The starting design is a 125-residue nanobody that sits against a mostly helical patch of a PRD domain-containing protein from Paenibacillus, held there mainly by its CDR3 loop.

Target sequence: MFNLNEVMEEIPQKTEASAEKLEIVQTLLTDLRLMSEDISLSIPHTKAVIIGIHLLAFLRRVDLDEYLPEIEPEMFEELSTESIELSKRLFSSYQFPPTRKLDDAEVFFLAVHFEAAKSN

Starting nanobody: DVQLVESGGGSVQAGGSLRLSCAASGKTSGIKSMGWFRQAPGKEREGVAAGSLSGDKTYYADSVKGRFTVSLDNAENTVYLQMNSLKPEDTALYYCAASDFSASLWNSEEVYDYWGQGTQVTVSS

Backbone model:
Amino acid sequence: MFNLNEVMEEIPQKTEASAEKLEIVQTLLTDLRLMSEDISLSIPHTKAVIIGIHLLAFLRRVDLDEYLPEIEPEMFEELSTESIELSKRLFSSYQFPPTRKLDDAEVFFLAVHFEAAKSN
Amino acid sequence: DVQLVESGGGSVQAGGSLRLSCAASGKTSGIKSMGWFRQAPGKEREGVAAGSLSGDKTYYADSVKGRFTVSLDNAENTVYLQMNSLKPEDTALYYCAASDFSASLWNSEEVYDYWGQGTQVTVSS
């Protein structure tokens, strides 16, 4: 399982982010660590840094009212139910602006990271 | 971190051949798949070819099937793209990409965590 302090030190070395967004990512990664422990998923340091950078990109998409490319529903067949449910659970802990809803592409591409972590 | 270094780009006449290579270095033990994307001027970047590092699964864009061959060397963490029967429409900046996810999502840019700087391929008529 990743160390939150070490991950949060590395993320700003790899990408630009405001202190506000880094605080949100720290909260989301704290939640992720607890949720992944509940399902016995071990997320290594390198993957947690990648997930943190992905979450920053998500926050930027929310700010800019931008979206990931649409996905076909059949693409979810590539992922375990466990990875999809973890993605949905993590996003449910994030407070979306009133004008933004969670879409399938965000659920899917975050879940890809969780699925990849299961195969390490 | 993982660093990707492309080589083999250049200029060639239509009908010619080029061979691209891309070597991964650094913390490579988690890489499961590698592939090639390209971006022509004024167009969006598109998947070209990709495969598993084990070499047992390869995927191609319809536009390059039968002309391009992707191969992977697991021992060297290297992916190759043999490009035969080149056409002017193959002119693009070619990028190497790597992922710790399987090659089944080979043409989705979002699954690739590591990218090279690109190597130019120019095909003149």
């Amino acid at each position: 399982m990743f160390n939150l302090n070490e991950v949060m030190e590395e993320i700003p070395q790899k990408t630009e982010a405001s202190a506000e967004k880094l605080e949100i990512v720290q909260t989301l990664l704290t939640d992720l660590r607890l949720m992944s422990e509940d399902i016995s998923l071990s997320i290594p340091h390198t993957k947690a840094v990648i997930i943190g950078i992905h979450l920053l990109a998500f926050l930027r998409r929310v700010d800019l009212d931008e979206y990931l490319p649409e996905i076909e529903p059949e693409m979810f067949e590539e992922l375990s139910t466990e990875s999809i449910e973890l993605s949905k659970r993590l996003f449910s802990s994030y407070q979306f602006p009133p004008t933004r809803k969670l879409d399938d592409a965000e659920v899917f591409f975050l879940a890809v990271h969780f699925e990849a972590a299961k195969s390490n | 971190d993982v660093q990707l270094v492309e080589s083999g780009g250049g200029s060639v006449q239509a009908g010619g051949s080029l061979r691209l290579s891309c070597a991964a270095s650094g913390k490579t033990s988690g890489i499961k798949s590698m592939g090639w994307f390209r971006q022509a001027p004024g167009k969006e970047r598109e998947g070209v070819a990709a495969g598993s590092l084990s070499g047992d699964k390869t995927y191609y864009a319809d536009s390059v099937k039968g002309r391009f061959t992707v191969s992977l060397d697991n021992a060297e963490n290297t992916v190759y793209l043999q490009m035969n029967s080149l056409k002017p429409e193959d002119t693009a900046l070619y990028y190497c990409a790597a992922s710790d996810f399987s090659a089944s999502l080979w043409n989705s840019e979002e699954v690739y965590d590591y990218w090279g700087q690109g190597t130019q391929v120019t095909v003149s008529s």

Every binding verdict here is computed from predicted structures, and nothing is measured. Residues are numbered sequentially along each chain, not by an antibody scheme.

In CDR3, F101 rests against the target's L79, V112, E115 and A116, while L105, S108, E110 and V111 cover the target's L68, F108, F109 and V112. The nanobody's D100 and D113 form salt bridges with target K47, and its S104 hydrogen-bonds to target E78. Outside CDR3, framework residue D1 pairs with target K14 near the like-charged E10, and K32 in CDR1 hydrogen-bonds to the backbone of target S119.

Each candidate mutates the current lead, the best nanobody so far, and is compared with it.

## Candidate 1: S104R+N107Y+E110Q

Does S104R+N107Y+E110Q, all in CDR3, tend to improve or spoil binding?

Prediction: It spoils it badly. R104 replaces serine's hydrogen bond to target E78 with a salt bridge, Y107 makes no steady contact, and Q110 packs on target L68 and F109 as glutamate did. L105 gains target M75, while F101 loses target A116. These modest shifts don't explain so large a drop.

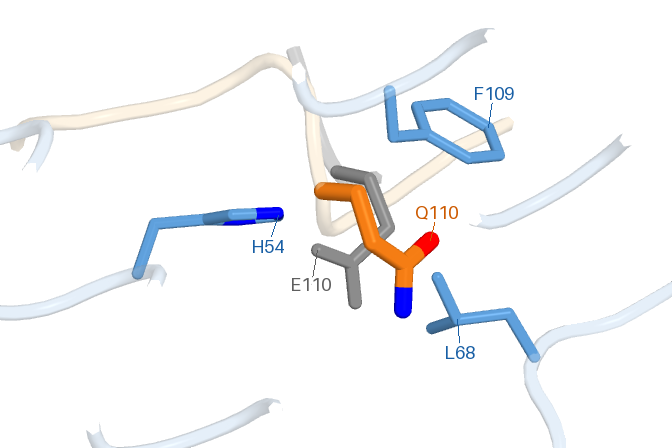
E110Q beside target H54, L68 and F109, with the old side chain gray, the new one orange and target residues blue. These views use one predicted model apiece and draw its polar contacts as dashes; the description keeps to bonds found in a majority of the models.

## Candidate 2: D113E

Should D113E be considered a downgrade from the current lead?

Prediction: Yes, a steep one. In CDR3, D113 pairs with target K47 and lies against target I50. Glutamate keeps the charge, yet the nanobody no longer finds a reliable pose. The longer side chain may not fit here.

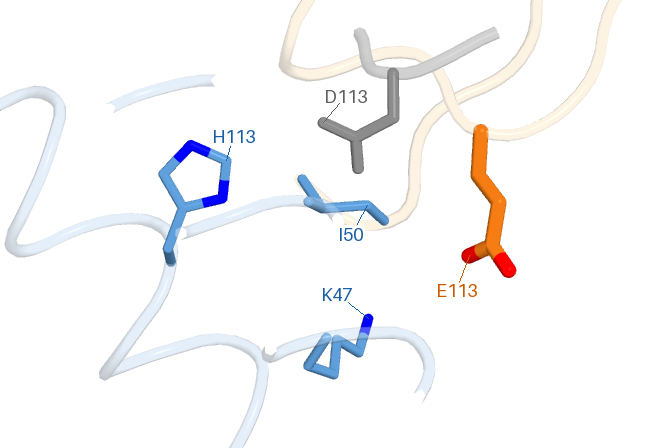
D113E with target K47, I50 and H113.

## Candidate 3: F101I

Would we expect F101I to bind less well than the current lead?

Prediction: Yes, much less well. The CDR3 phenylalanine spans the target's L79, V112, E115 and A116, and with isoleucine the complex becomes uncertain. A smaller, branched side chain probably cannot cover the same surface as a flat ring.

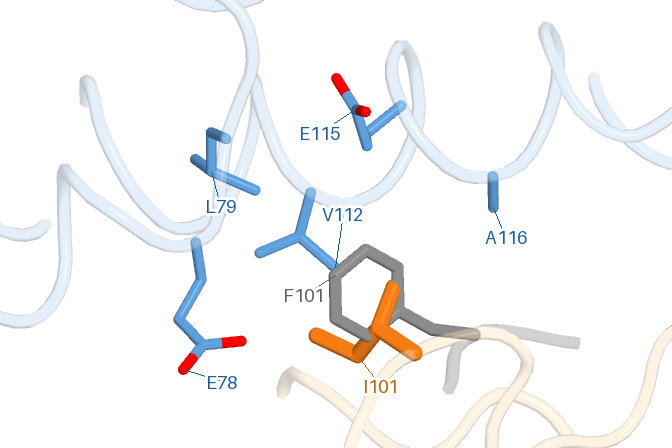
F101I among target L79, V112, E115 and A116.

## Candidate 4: V111I

Is V111I in CDR3 likely to help or hurt binding?

Prediction: It hurts considerably. Valine packs against target F109 and V112, but the larger isoleucine only grazes them, and F101 loses target A116. In this version of the loop, the extra carbon seems to disturb the seating.

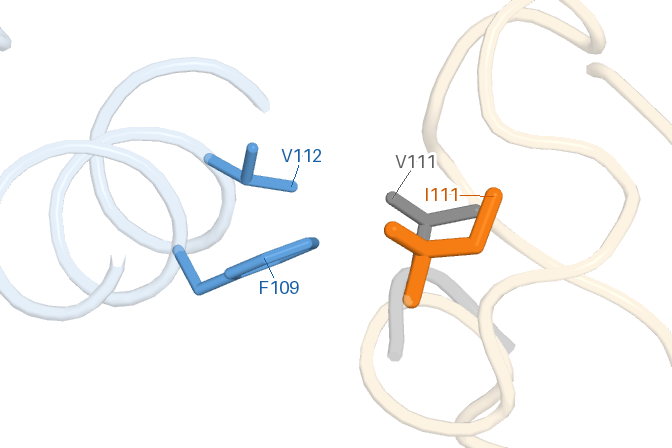
V111I next to target F109 and V112.

## Candidate 5: A103S+S104R+N107Y

Is A103S+S104R+N107Y a step down from the current lead?

Prediction: No, an upgrade, and it becomes the current lead. Where alanine made no steady contact, S103 hydrogen-bonds to target E78. R104 forms a salt bridge and a backbone hydrogen bond with that glutamate, hydrogen-bonds to the backbone of target E74 and packs on target M75. Y107 still has no steady partner.

The rest of CDR3 adjusts: L105 gains target M75 and F109, F101 loses target A116, and V111 loosens from target F109 and V112. Hydrogen-bond donors and a positive charge suit this acidic stretch of helix, though this comparison cannot credit any one mutation.

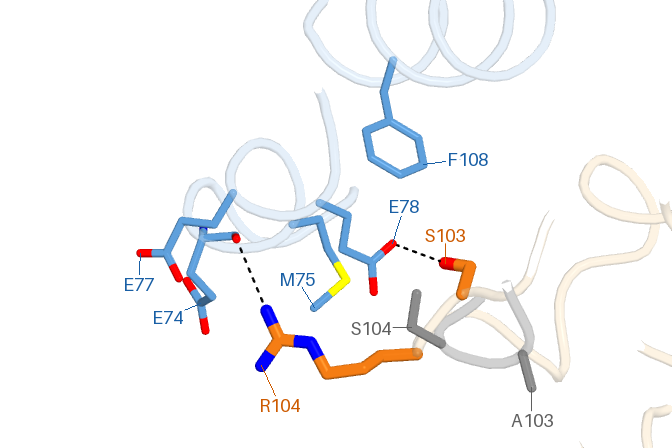
S104R and A103S near target E74, M75, E77 and E78, with the old nanobody laid onto the new pose.

## Candidate 6: D113V

Would we anticipate weaker binding from D113V?

Prediction: No, comparable binding, so the lead stays. Valine gives up the salt bridge with target K47 but keeps the packing on target I50. Together with D113E, this suggests that a compact side chain matters more here than charge.

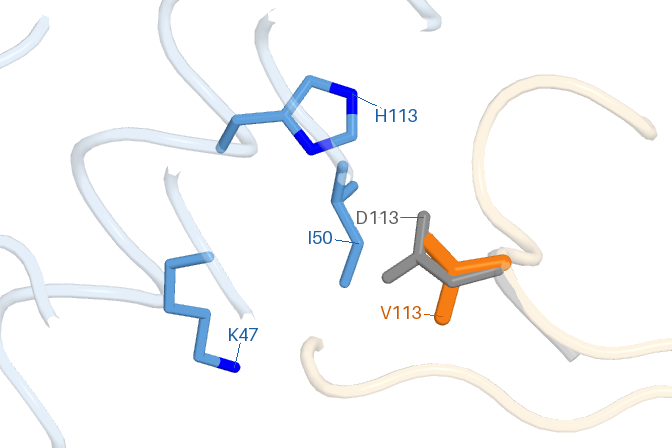
D113V with target K47, I50 and H113.

## Candidate 7: D100R+R104D+S108I

Does D100R+R104D+S108I tend to strengthen or weaken binding?

Prediction: It weakens it sharply, leaving no dependable pose. These CDR3 positions had contacted target K47, E78 and F109, respectively. Both charge reversals would put like charges together, a plausible cause, but their effects cannot be separated from each other or from the bulkier I108.

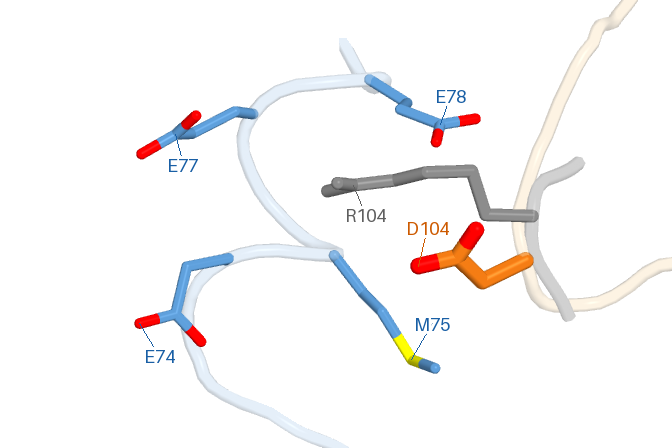
R104D facing target E74, M75, E77 and E78.

## Candidate 8: F101L

Should F101L count as a downgrade?

Prediction: Yes, a large one. The packing on target L79, V112 and E115 gives way to an uncertain complex. Leucine fares like isoleucine, so hydrophobicity alone appears insufficient.

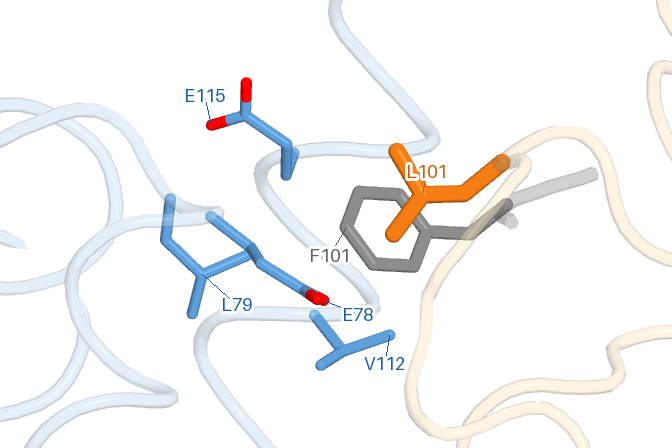
F101L among target E78, L79, V112 and E115.

## Candidate 9: D100Y

Would we expect D100Y to bind less well than the current lead?

Prediction: Yes, far less well. D100 pairs with target K47 and packs on target A116, whereas the tyrosine variant has no convincing placement. Lost charge, added bulk or both could be responsible.

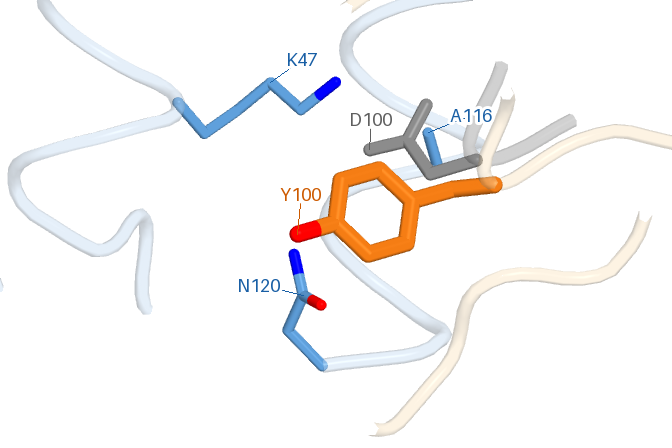
D100Y near target K47, A116 and N120.

## Candidate 10: E110Q

Does E110Q on its own tend to improve or spoil binding?

Prediction: It improves it, and the mutation is carried forward. Glutamine keeps the packing on target L68 and F109 but drops the hydrogen bond that E110 makes to target H54 in this lead. The contacts don't explain the gain, though a neutral amide may be easier to place against hydrophobic residues.

This design differs from candidate 1 only by A103S, so that serine appears to matter greatly in this setting.

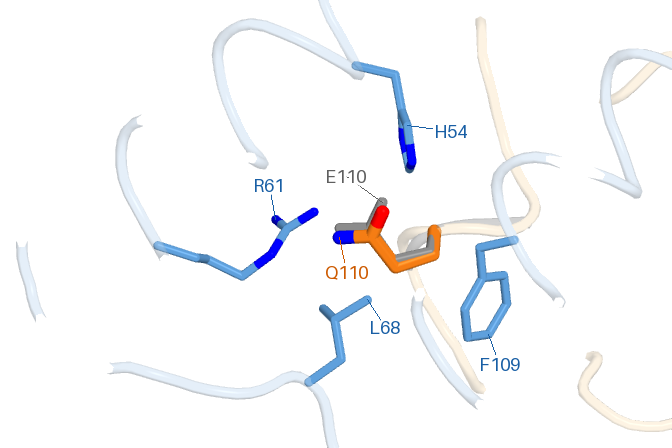
E110Q with target H54, R61, L68 and F109.

## Candidate 11: S54E

Is S54E a downgrade from the current lead?

Prediction: No, essentially a lateral move, and it is not kept. Neither serine nor glutamate at this CDR2 position makes steady contact with the target, so the new charge has no evident partner.

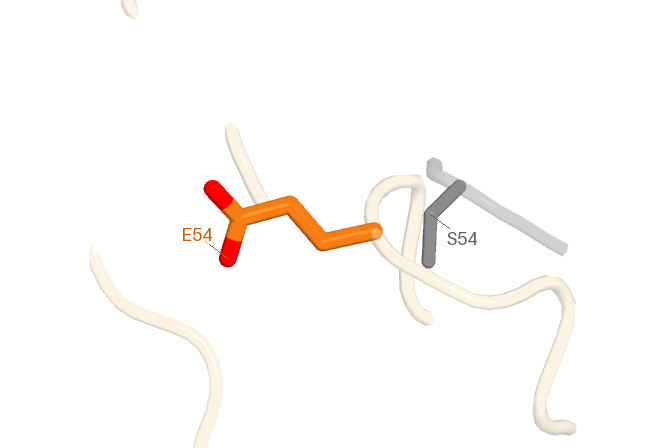
S54E, with no target residue close enough to be drawn.

## Candidate 12: G30S

Would we anticipate weaker binding from G30S?

Prediction: No, about the same, and the lead is unchanged. Glycine and serine both merely brush target N120 from CDR1. R104 picks up packing on target E78, with no clear benefit.

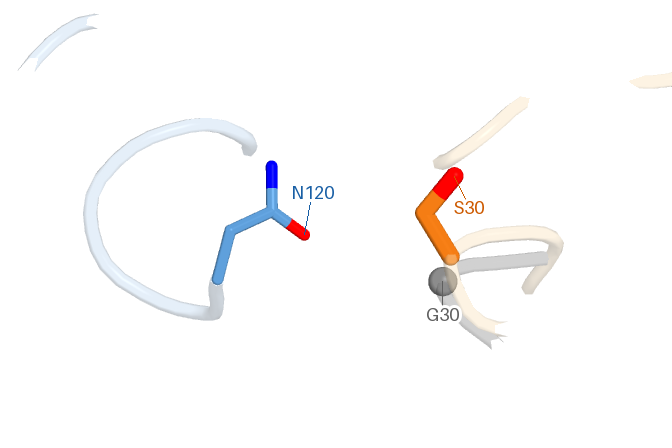
G30S beside target N120.

## Candidate 13: V111I

Is V111I likely to help or hurt binding in the current lead?

Prediction: It helps, giving a new lead. Valine now hardly reaches target F109, and isoleucine packs against it. The same mutation was strongly unfavorable in candidate 4, where valine was already well packed. The intervening CDR3 changes seem to have left a gap that one more carbon can fill.

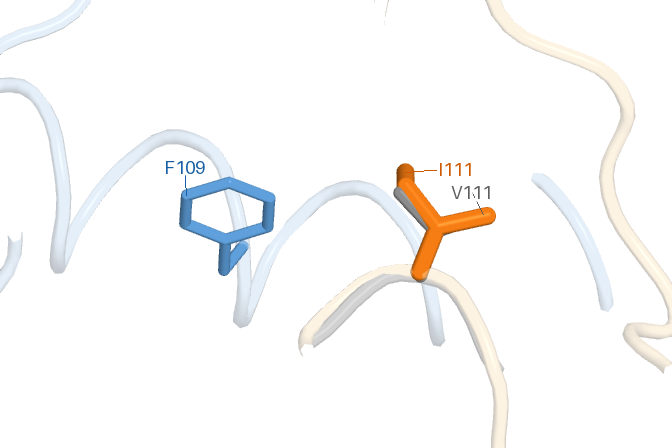
V111I against target F109.

## Candidate 14: D100G

Should D100G be considered a step down?

Prediction: Yes, a downgrade. Glycine loses the salt bridge with target K47 and only skims target A116. New packing of F101 on target E78 and of Y114 on target I50 does not compensate. Since no bulk is added, the aspartate itself probably contributes, although glycine may also loosen the loop.

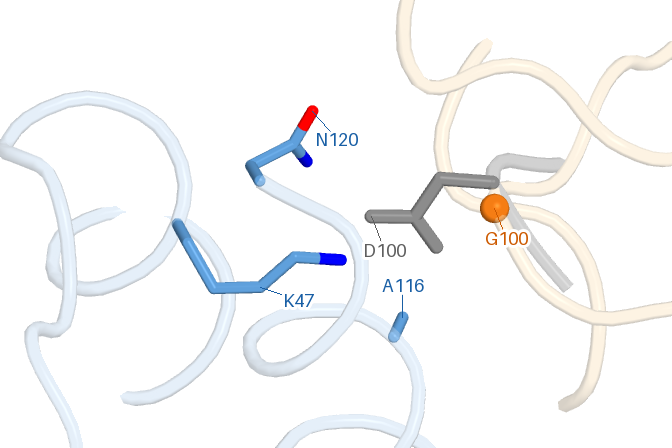
D100G near target K47, A116 and N120.

## Candidate 15: S103G

Would we expect S103G to bind less well than the current lead?

Prediction: Yes, much less well. The hydrogen bond to target E78 disappears, even as R104 gains a salt bridge with target E77. Alanine also fared poorly here in candidate 1, which points to the serine's hydroxyl as the useful feature.

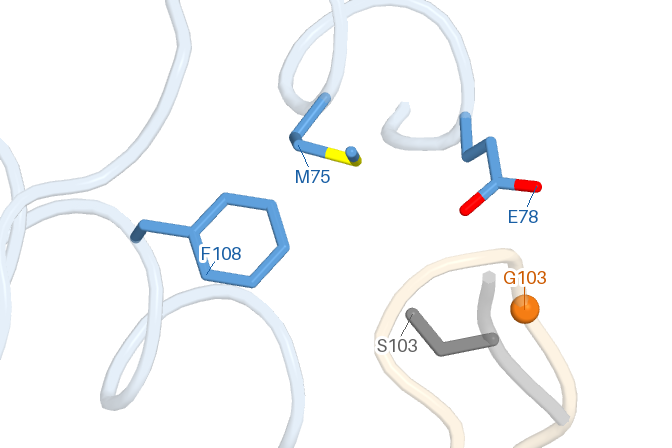
S103G with target M75, E78 and F108.

## Candidate 16: K27T

Does K27T tend to strengthen or weaken binding?

Prediction: It seems to do neither, so the lead stays. The CDR1 lysine only just reaches target T46, and threonine makes no steady contact. There is apparently little to lose.

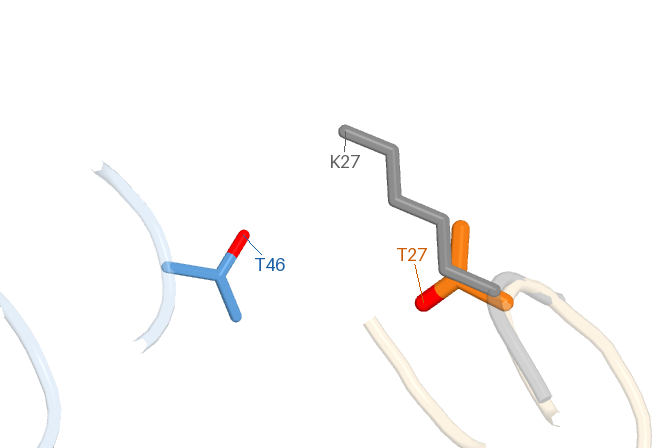
K27T near target T46.

## Candidate 17: G30S+S54E+I111V

Is G30S+S54E+I111V a downgrade from the current lead?

Prediction: Yes, it is. S30 still brushes target N120, E54 finds no partner, and V111 retreats to a glancing contact with target F109. The first two mutations were each neutral in an earlier lead, making the return to valine the likeliest cause.

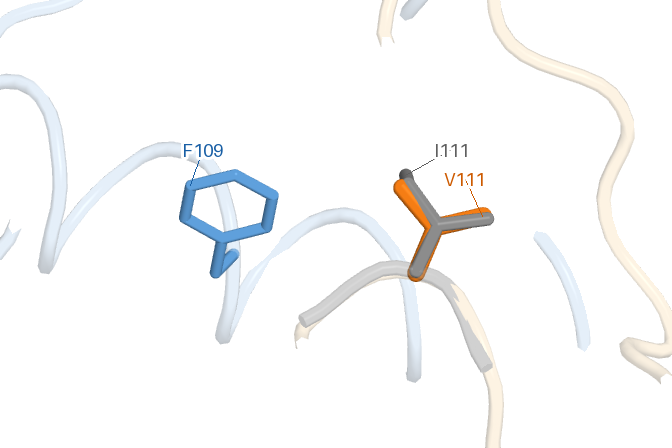
I111V beside target F109.

## Candidate 18: F101R

Would we anticipate weaker binding from F101R?

Prediction: Yes, far weaker. The packing on target L79, V112 and E115 is replaced by an unreliable pose. Arginine could in principle pair with that glutamate, but a flexible, charged chain is probably a poor substitute for the ring against the hydrophobic residues.

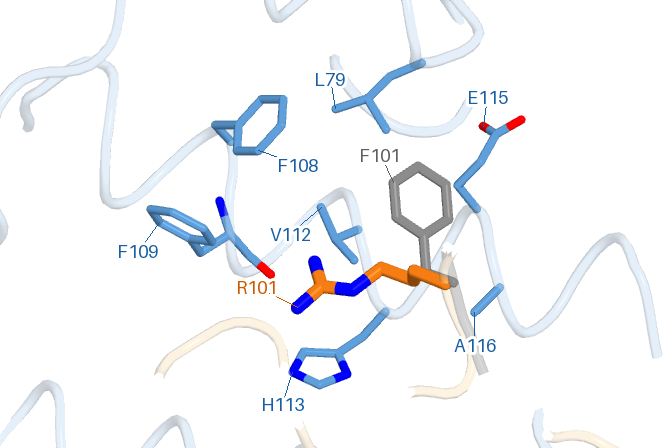
F101R near target L79, V112, E115 and A116, with the variant laid onto the earlier design's pose.

## What this target favors

The best design is candidate 13, carrying A103S+S104R+N107Y+E110Q+V111I. It is predicted to bind far better than the starting nanobody, with a confidently modelled interface.

Final sequence: DVQLVESGGGSVQAGGSLRLSCAASGKTSGIKSMGWFRQAPGKEREGVAAGSLSGDKTYYADSVKGRFTVSLDNAENTVYLQMNSLKPEDTALYYCAASDFSSRLWYSEQIYDYWGQGTQVTVSS

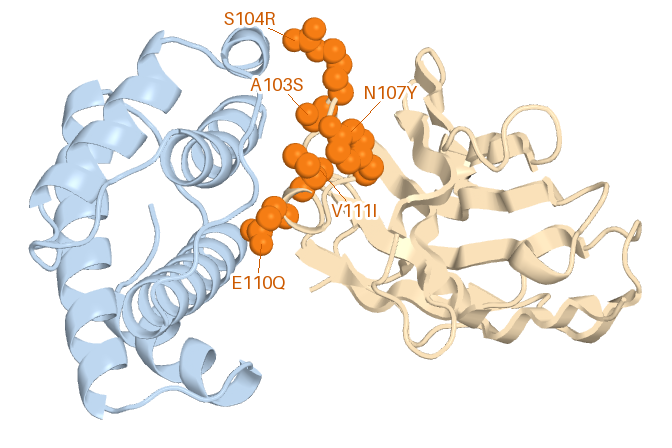
The final complex, with the target pale blue, the nanobody pale orange and the side chains that differ from the start as orange spheres.

The predictions favor an interface carried by CDR3. They call for phenylalanine at 101 against target L79, V112 and E115, and aspartate at 100 opposite target K47. The acidic helix around target E78 suits serine's hydroxyl at 103. Arginine at 104 contacts the same helix extensively, though it is never tested alone, and Y107 has no demonstrated role.

Around target F109, the predictions favor close packing by uncharged side chains: the retained L105 and S108, glutamine at 110, and isoleucine at 111 once the other CDR3 mutations are in place. Nanobody position 113 appears to need a compact residue against target I50, with charge optional.

They argue against replacing the ring at 101, removing the aspartate at 100 or the hydroxyl at 103, lengthening 113 to glutamate and, less certainly, placing like charges opposite target K47 and E78. The mutations tried in CDR1 and CDR2, at nanobody positions 27, 30 and 54, make little predicted difference.